Antibody variants against a peptidyl-prolyl cis-trans isomerase

The surface this antibody Fv covers combines a patch of aromatic and aliphatic side chains with polar strands and loops that carry both kinds of charge. It belongs to a peptidyl-prolyl cis-trans isomerase. All structures here are computer models, and every effect on binding is predicted from them, not measured.

Target sequence: MCIDPTKRYTATMNISHGETVLGDVVIALNAAVAPNTVNNFVSLARYHYYDGLTFHRIIPGFMCQGGDPEGSGRGGPGYRFADELPKQGQYQLGSLAMANAGPDTNGSQFFIISGPSGVGLPPSYSLFGQVVKGMDIIDTIEKAPTGSQDRPNPAVTMNSVVITEHDE

Starting antibody: VH: QVQLVQSGAEVKKPGASVKVSCKASGYTNPLAYMHWVRQAPGQGLEWMGYIVPFSGNAKYNEKFRGKATMTSDTSASTAYMELSSLRSDDTAVYYCARGSSLDAYLHYWGQGTTVTVSS VL: DIVMTQSPSTLSASVGDRVTITCKASQDVDKWFAWYQQKPGKAPKLLISDATRLQSGVPSRFSGSGSGTEFTLTISSLQPDDFATYFCQQLYYLPGTFGQGTKLEIK

Backbone model:
């Protein structure tokens, strides 16, 4: 485990839409509730796994999904790990949760809840973070034009995902 | 492992409407798409559109906009497609299809619903 | 709409033959491409996603290749169960168009 569960972690995600840099989204990571999921996300981010990846699936009123190195919805880090599920009703606007292909199939893909349909999701996805700054950027990208499979064109890119460890 | 069971065959007169159902069982991912595909007799496959059943968001092949309406009932794990103002050239087998994971590829297919439009 | 052109339209072959079916897209669809098999009276079956990714339960004699505008399905040693109609589909643009089909028949 590369995280210290007694410490607080944030992620700063720099987002572009096409060639336009939109700015930073800051995410509080909840290692107390989802320690293995946060450890996975922090590990991947520290290895620059997410740098240059996209939000390849954006559905207005619902969520923005990304973190697939193939941009196809089936890519991942070559392993799967167990869920750390919330209780019913804990999703909110700006929640980060792991996308999956069924129970205990977490890899690298995650989504950010951007609308009421996402808030209403059943507790089938590991809840591991919350947007604390830059929700206006999420609101902006959720309106991006999309084509087949709700893929944004031009692309919505995570230029970097930088982890900050806080002593308290 | 998802199973898709569609409603039974329909015989309709021109001008009528029909609502085809597609009930999903097994693990269904709320993030997944449900697609509708038609196949006229002796013809190839024609993509009609998809819906995300949980959110209700849909995208249509423009050819079928106004002809087909896709809806869902999440509590019943069922997607619907309604065809309006039926014509004889709407005679086809109508399939629902769904991905097994986080993508839109058509991993699971219903058995098909034959809609016959004849006077 | 993106036009998906399959060739040949009909292919006659014998058990044991190596067969190749080609699909050309009218525009670049990257890897957002699938192959399906359909037998008479049955729903299509997904064989290959992302141009090259073989689906679970599909025999290893099936393979896919290509990207962009040209894609190929290959069956390395044809078996009796492989006589069917094959469809390609692109998923990059709306609508997600299918090719017209290639009917693979016993010689």
């Amino acid at each position: 485990m590369c995280i210290d569960p007694t410490k607080r972690y944030t992620a700063t995600m720099n987002i572009s839409h096409g060639e336009t840099v939109l700015g930073d989204v800051v995410i509080a990571l909840n290692a107390a509730v989802a320690p293995n999921t946060v450890n996975n996300f922090v590990s991947l981010a520290r290895y620059h796994y997410y740098d240059g990846l996209t939000f390849h699936r954006i559905i207005p009123g619902f969520m923005c999904q990304g973190g697939d190195p193939e941009g196809s919805g089936r890519g991942g880090p070559g392993y799967r790990f167990a869920d750390e599920l919330p209780k019913q009703g804990q999703y909110q606007l700006g929640s980060l949760a792991m996308a999956n292909a069924g129970p205990d199939t977490n890899g690298s893909q995650f989504f950010i809840i951007s609308g009421p349909s996402g808030v209403g999701l059943p507790p089938s996805y590991s809840l591991f973070g919350q947007v604390v700054k830059g929700m206006d950027i999420i609101d902006t990208i959720e309106k991006a034009p999309t084509g087949s499979q709700d893929r944004p064109n031009p692309a919505v890119t995570m230029n970097s995902v930088v982890i900050t460890e806080h002593d308290e | 492992q998802v199973q898709l069971v569609q409603s039974g065959a329909e015989v309709k007169k021109p001008g009528a409407s029909v609502k085809v159902s597609c009930k999903a069982s097994g693990y269904t991912n709320p993030l997944a798409y449900m697609h509708w595909v038609r196949q006229a007799p002796g013809q190839g496959l024609e993509w009609m559109g998809y819906i995300v059943p949980f959110s209700g968001n849909a995208k249509y092949n423009e050819k079928f906009r106004g002809k087909a309406t896709m809806t869902s009932d999440t509590s019943a794990s069922t997607a619907y497609m309604e065809l309006s103002s039926l014509r004889s050239d709407d005679t086809a087998v109508y399939y629902c299809a769904r991905g097994s994971s986080l993508d839109a590829y058509l991993h699971y297919w219903g058995q098909g619903t034959t809609v016959t439009v004849s006077s | 709409d993106i036009v998906m052109t399959q060739s040949p339209s009909t292919l006659s072959a014998s058990v044991g033959d190596r067969v190749t079916i080609t699909c050309k897209a009218s525009q670049d669809v990257d890897k957002w491409f699938a192959w399906y098999q359909q037998k008479p009276g049955k729903a299509p079956k997904l064989l290959i996603s992302d141009a090259t990714r073989l689906q679970s339960g599909v025999p290893s004699r099936f393979s896919g290749s290509g990207s962009g505008t040209e894609f190929t399905l290959t069956i390395s040693s044809l078996q009796p169960d492989d006589f069917a109609t094959y469809f390609c589909q692109q998923l990059y643009y709306l609508p997600g168009t299918f090719g017209q089909g290639t009917k693979l028949e016993i010689k």

Numbering runs sequentially along each chain. Antibody residues are marked heavy or light, and all others belong to the target. Each step is compared with the baseline, the best design so far, which is initially the starting antibody.

Step 1. What does light R53Q, in CDR-L2, do? Prediction: Binding is expected to stay about the same, and the baseline stands. Light Arg53 forms a salt bridge with target Glu70 but also lies against the like-charged Arg74. Glutamine only grazes Arg74, while light Lys31 picks up a salt bridge to Glu70. Attraction and repulsion may be lost in similar measure, or the lysine may compensate.

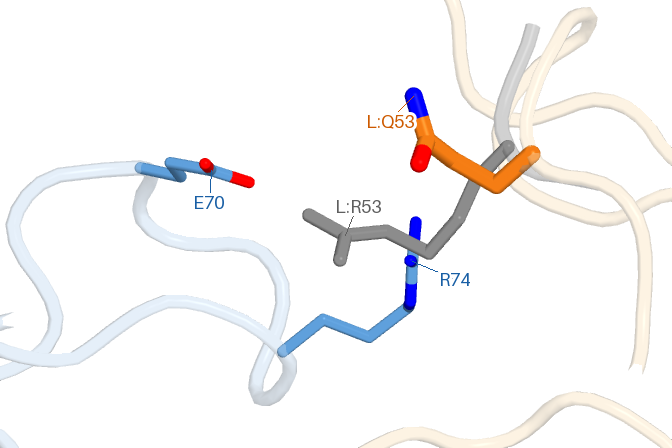
Light R53Q is shown with target Glu70 and Arg74, the old side chain in gray, the new in orange and the target residues in blue. In every panel, a dashed line is a polar contact in that particular model; the discussion ignores those that don't recur across predictions.

Step 2. How does heavy L102T, in CDR-H3, fare? Prediction: The variant is predicted to bind more tightly and becomes the baseline. Leucine rests against target Gly73, Ala99, Asn100 and Gln109, whereas threonine meets Arg57 and hydrogen-bonds to Gln65. A small side chain with a hydroxyl seems to suit these polar neighbors, even though heavy Asp103 loses its salt bridge to target Arg74.

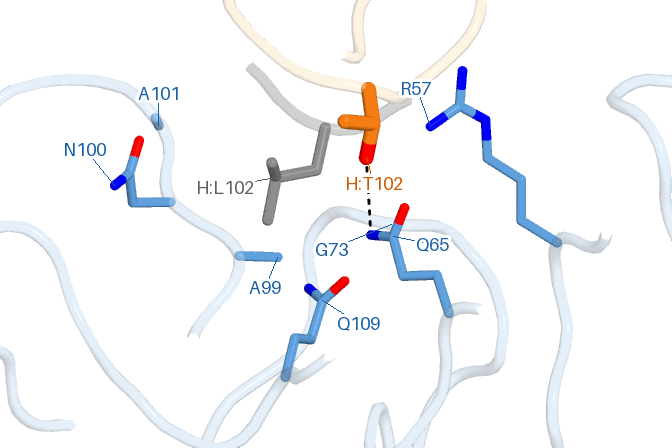
Heavy L102T appears among target Arg57, Gln65, Gly73, Ala99, Asn100, Ala101 and Gln109.

Step 3. What follows from shortening a CDR-L2 side chain with light R53S? Prediction: The two designs are about level by the score, so the change is not kept. In this baseline's model, light Arg53 sits near the positive charge of target Arg74 without bridging to Glu70. Serine hardly reaches Arg74, and any relief from repulsion appears too small to matter.

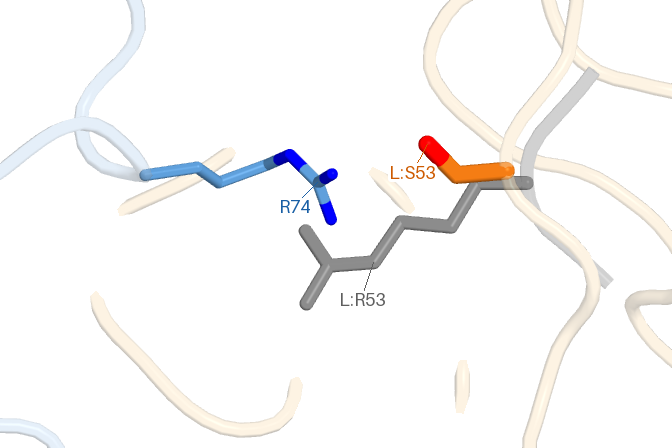
Light R53S is drawn beside target Arg74.

Step 4. How does heavy K59N, in CDR-H2, compare? Prediction: It is a far poorer predicted binder, and lysine stays. Heavy Lys59 hydrogen-bonds to the side chain and backbone of target Thr146 and forms a salt bridge with Asp150, packing against both. Asparagine keeps only a faint contact with Asp150, and heavy Tyr50 loses its hydrogen bond to the target's Gln149 backbone. Heavy Asp103 regains its bridge to Arg74, but this apparently cannot replace lysine's reach and charge.

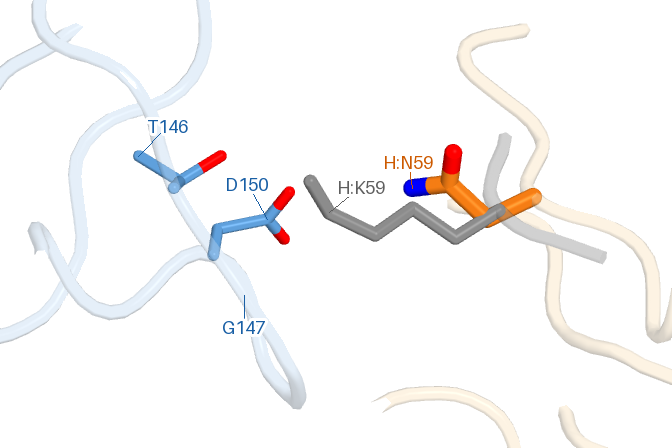
Heavy K59N is shown with target Thr146, Gly147 and Asp150.

Step 5. What is the effect of heavy L31K, in CDR-H1? Prediction: The change is computed to be strongly unfavorable and is dropped. Heavy Leu31 nestles among target Phe62, Ala99, Phe111 and Tyr125, with its backbone hydrogen-bonded to Arg57. The variant cannot be placed reliably, so its contacts are unknown. The cost of burying a charge in this hydrophobic pocket is a plausible cause.

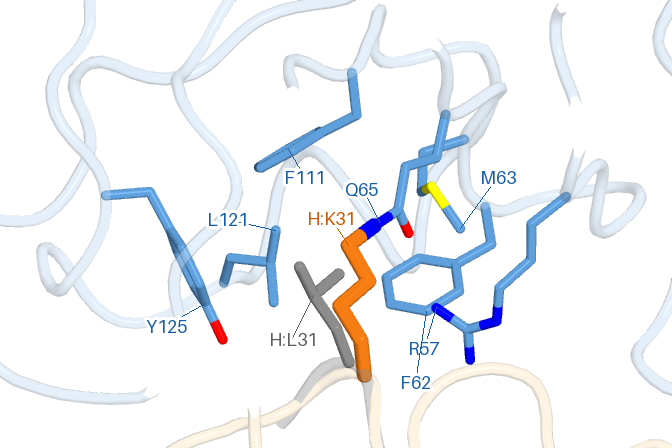
Heavy L31K, laid onto the earlier design's pose, is shown with target Arg57, Phe62, Met63, Gln65, Phe111, Leu121 and Tyr125.

Step 6. What happens when light G96M adds a side chain in CDR-L3? Prediction: This variant is expected to be a stronger binder, and it is the new baseline. Glycine has no consistent contact with the target, and methionine only brushes Ser148 and Gln149, while heavy Lys59 stops packing against Thr146. These contacts do not explain the gain. Methionine might fill space between the antibody's loops or steady their shape.

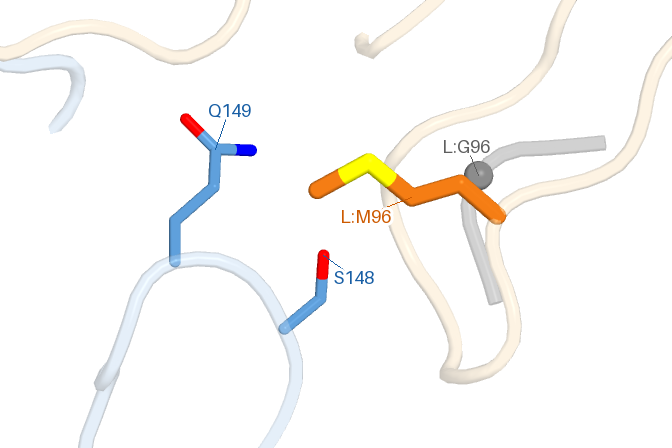
Light G96M appears next to target Ser148 and Gln149.

Step 7. Where does light Y92K, also in CDR-L3, rank? Prediction: Computed binding is essentially unchanged, and the baseline keeps its tyrosine. In this comparison, tyrosine and lysine alike make only a glancing contact with target Ser148. So little involvement may be why either an aromatic ring or a charged chain is tolerated.

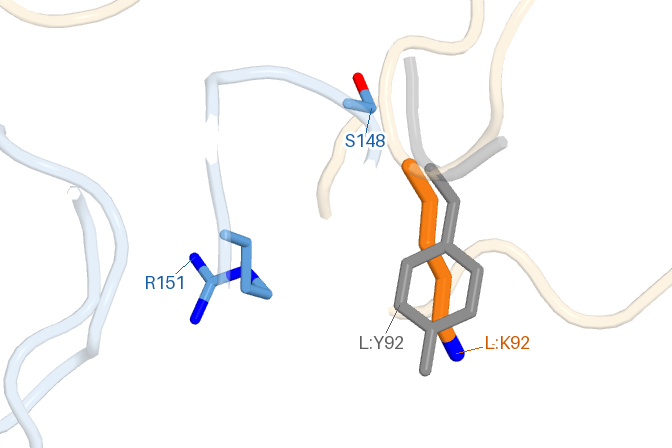
Light Y92K is drawn with target Ser148 and Arg151.

Step 8. What comes of light W32R, in CDR-L1? Prediction: The antibody is predicted to bind much more weakly, so tryptophan remains. Its broad ring lies against target Gly71, Ser72 and Gln149. Of these, arginine retains only Ser72, and it brings a positive charge close to target Arg151. Heavy Tyr27 also loses contact with Ala101. Reduced packing and charge repulsion probably both contribute.

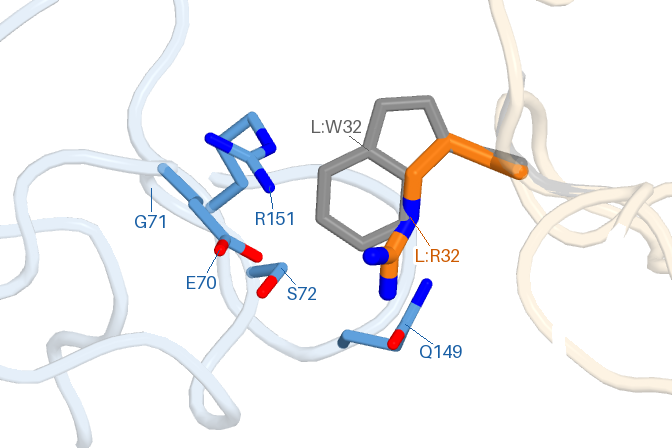
Light W32R is shown among target Glu70, Gly71, Ser72, Gln149 and Arg151.

Step 9. How does the interface respond to heavy N29V, in CDR-H1? Prediction: By the score the variant is far inferior, and it is set aside. Heavy Asn29 hydrogen-bonds to target Tyr125 and the backbone of Asn100. Valine's side chain cannot make such bonds and merely skims Tyr125. Heavy Ser101 takes up a bond to the Asn100 backbone, but heavy Thr102 loses its packing against Arg57 and its bond to Gln65, and heavy Tyr27 leaves Ala101. The amide seems to support a wider polar network.

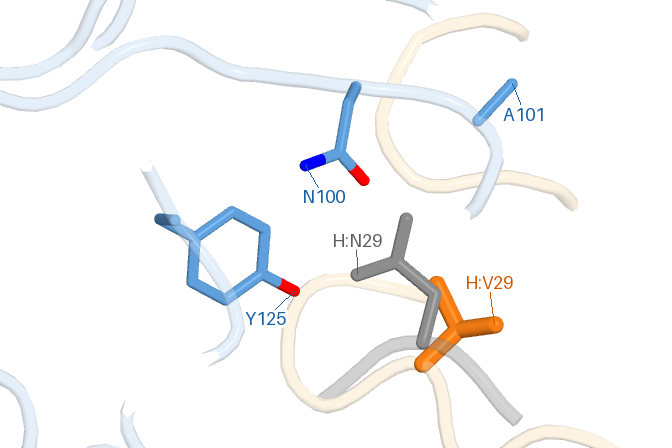
Heavy N29V appears with target Asn100, Ala101 and Tyr125.

Step 10. What does light R53S do now that light Met96 is present? Prediction: It is computed to be neutral and is not adopted. Here light Arg53 bridges to target Glu70 while pressing against Arg74, and serine makes no lasting contact with the target. Removing an attraction together with a repulsion may leave little net effect.

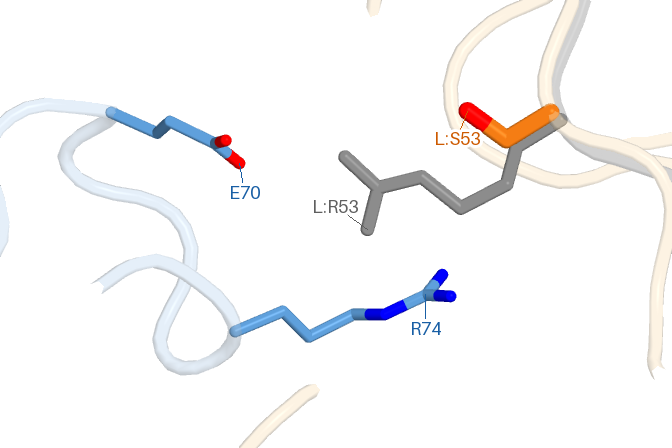
Light R53S is shown near target Glu70 and Arg74.

Step 11. What is the result of heavy S55V, in CDR-H2? Prediction: A weaker binder is expected, and serine stays. Both residues contact target Phe62, and valine also reaches Ser117. However, heavy Leu31 loses contact with Met63, and heavy Tyr50 loses its packing against Asp150 and its hydrogen bond to that side chain. The branched valine may nudge its neighbors out of place, costing more than the added contact provides.

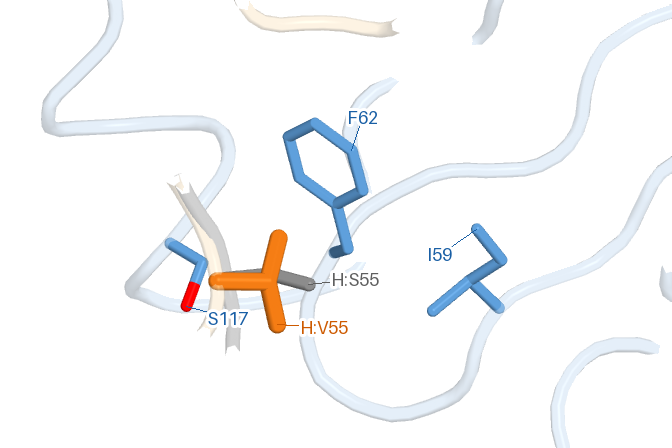
Heavy S55V is drawn with target Ile59, Phe62 and Ser117.

Step 12. How does light Q55E, an amide-to-acid change in CDR-L2, turn out? Prediction: The change is computed to be favorable and joins the baseline. Glutamine has no regular partner on the target, but glutamate forms a salt bridge with Arg74. That arginine gives up its bridge to light Asp50 and its packing with heavy Tyr105, while light Lys31 gains a hydrogen bond to the target's Glu70 backbone. The new arrangement of charges appears to suit this loop better.

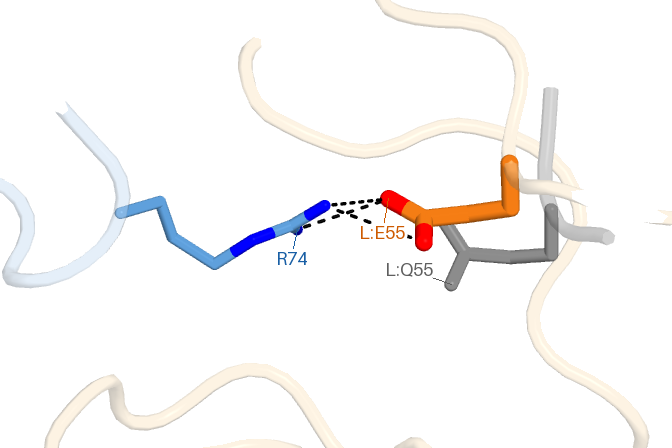
Light Q55E appears beside target Arg74.

Step 13. What about a glutamate in CDR-H3, through heavy A104E? Prediction: The variant is expected to be a much weaker binder, so alanine is retained. Both residues pack against target Gln149. Glutamate adds hydrogen bonds to Ser148 and the Gln149 backbone, but places its negative charge near Asp150. Heavy Tyr50 also loses its hold on Gln149, and light Lys31 its bond to the Glu70 backbone. Repulsion and crowding probably outweigh the new bonds.

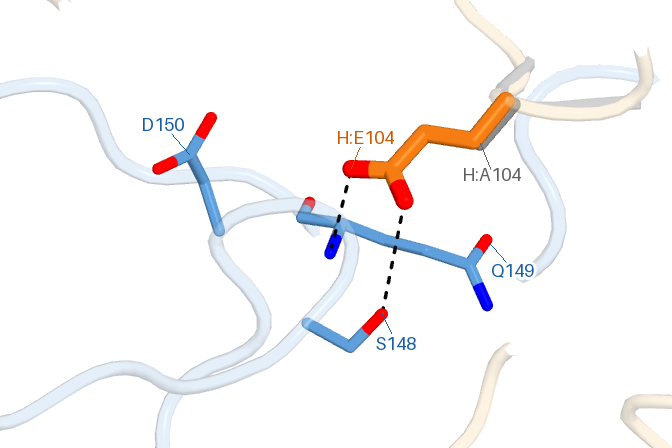
Heavy A104E is shown with target Ser148, Gln149 and Asp150.

Step 14. With light Glu55 nearby, how does light R53S compare? Prediction: It is neither a better nor a poorer predicted binder, and the baseline holds. Serine gives up arginine's salt bridge to target Glu70 and its like-charge contact with Arg74, and heavy Tyr105 returns to pack against Arg74. These effects seem to cancel.

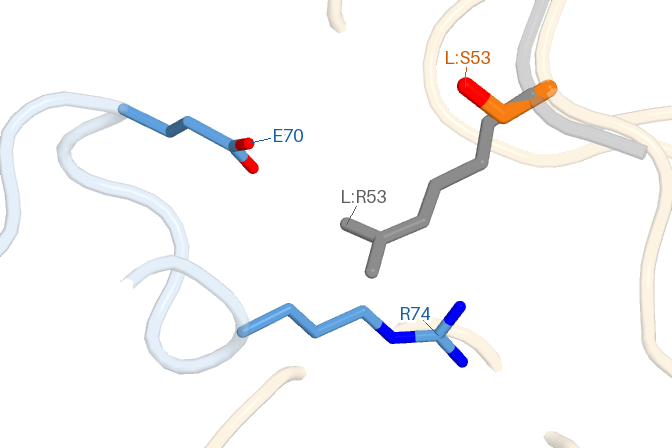
Light R53S is drawn alongside target Glu70 and Arg74.

Step 15. What does enlarging a CDR-H1 ring with heavy Y33W do? Prediction: The variant is predicted to bind about as tightly as the baseline and is not carried forward. Both rings lie against target Arg57, Gln149 and Asp150 and hydrogen-bond to Asp150. Tryptophan lacks tyrosine's bonds to Arg57 and the Gln149 backbone. Meanwhile, light Trp32 gains packing against Gln149, and heavy Thr102 loses packing against Arg57 and Gln65. The contacts the rings share may be those that matter most.

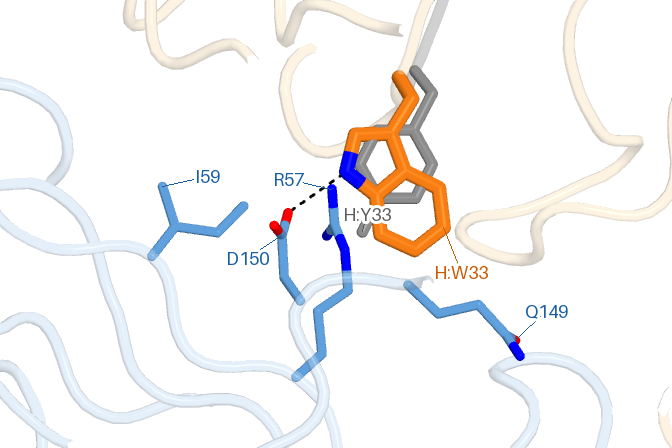
Heavy Y33W appears among target Arg57, Ile59, Gln149 and Asp150.

The best design of the series carries heavy L102T + light G96M + light Q55E. It is a far better predicted binder than the starting antibody, and its interface is modelled with confidence.

Final sequence: VH: QVQLVQSGAEVKKPGASVKVSCKASGYTNPLAYMHWVRQAPGQGLEWMGYIVPFSGNAKYNEKFRGKATMTSDTSASTAYMELSSLRSDDTAVYYCARGSSTDAYLHYWGQGTTVTVSS VL: DIVMTQSPSTLSASVGDRVTITCKASQDVDKWFAWYQQKPGKAPKLLISDATRLESGVPSRFSGSGSGTEFTLTISSLQPDDFATYFCQQLYYLPMTFGQGTKLEIK

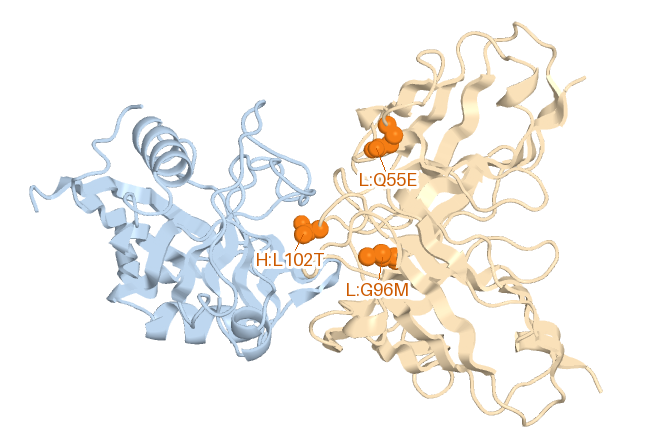
The whole final complex is shown with the target in pale blue, the antibody in pale orange and the side chains that differ from the start as orange spheres.

Against this target, the predictions favor a hydrophobic side chain, here heavy Leu31, in the pocket lined by Phe62, Met63, Phe111 and Tyr125, and a broad ring, light Trp32, against Gly71 and Ser72. They also favor well-placed hydrogen bonds, from heavy Asn29 to Asn100 and Tyr125 and from heavy Thr102 to Gln65. Charges do best in complementary pairs, heavy Lys59 with Asp150 and light Glu55 with Arg74. Methionine is preferred to glycine at light position 96, for reasons the contacts leave open.

Heavy position 33 accepts tyrosine or tryptophan, and light positions 53 and 92 tolerate the changes tried. Heavy Tyr27, Tyr50 and Phe54 also line the modelled interface, though no step varies them. The predictions disfavor a charge in the hydrophobic pocket, a positive side chain at light position 32 near Arg151, an acid in place of heavy Ala104 near Asp150, and branched bulk at heavy Ser55. A new contact is best judged together with the contacts it displaces.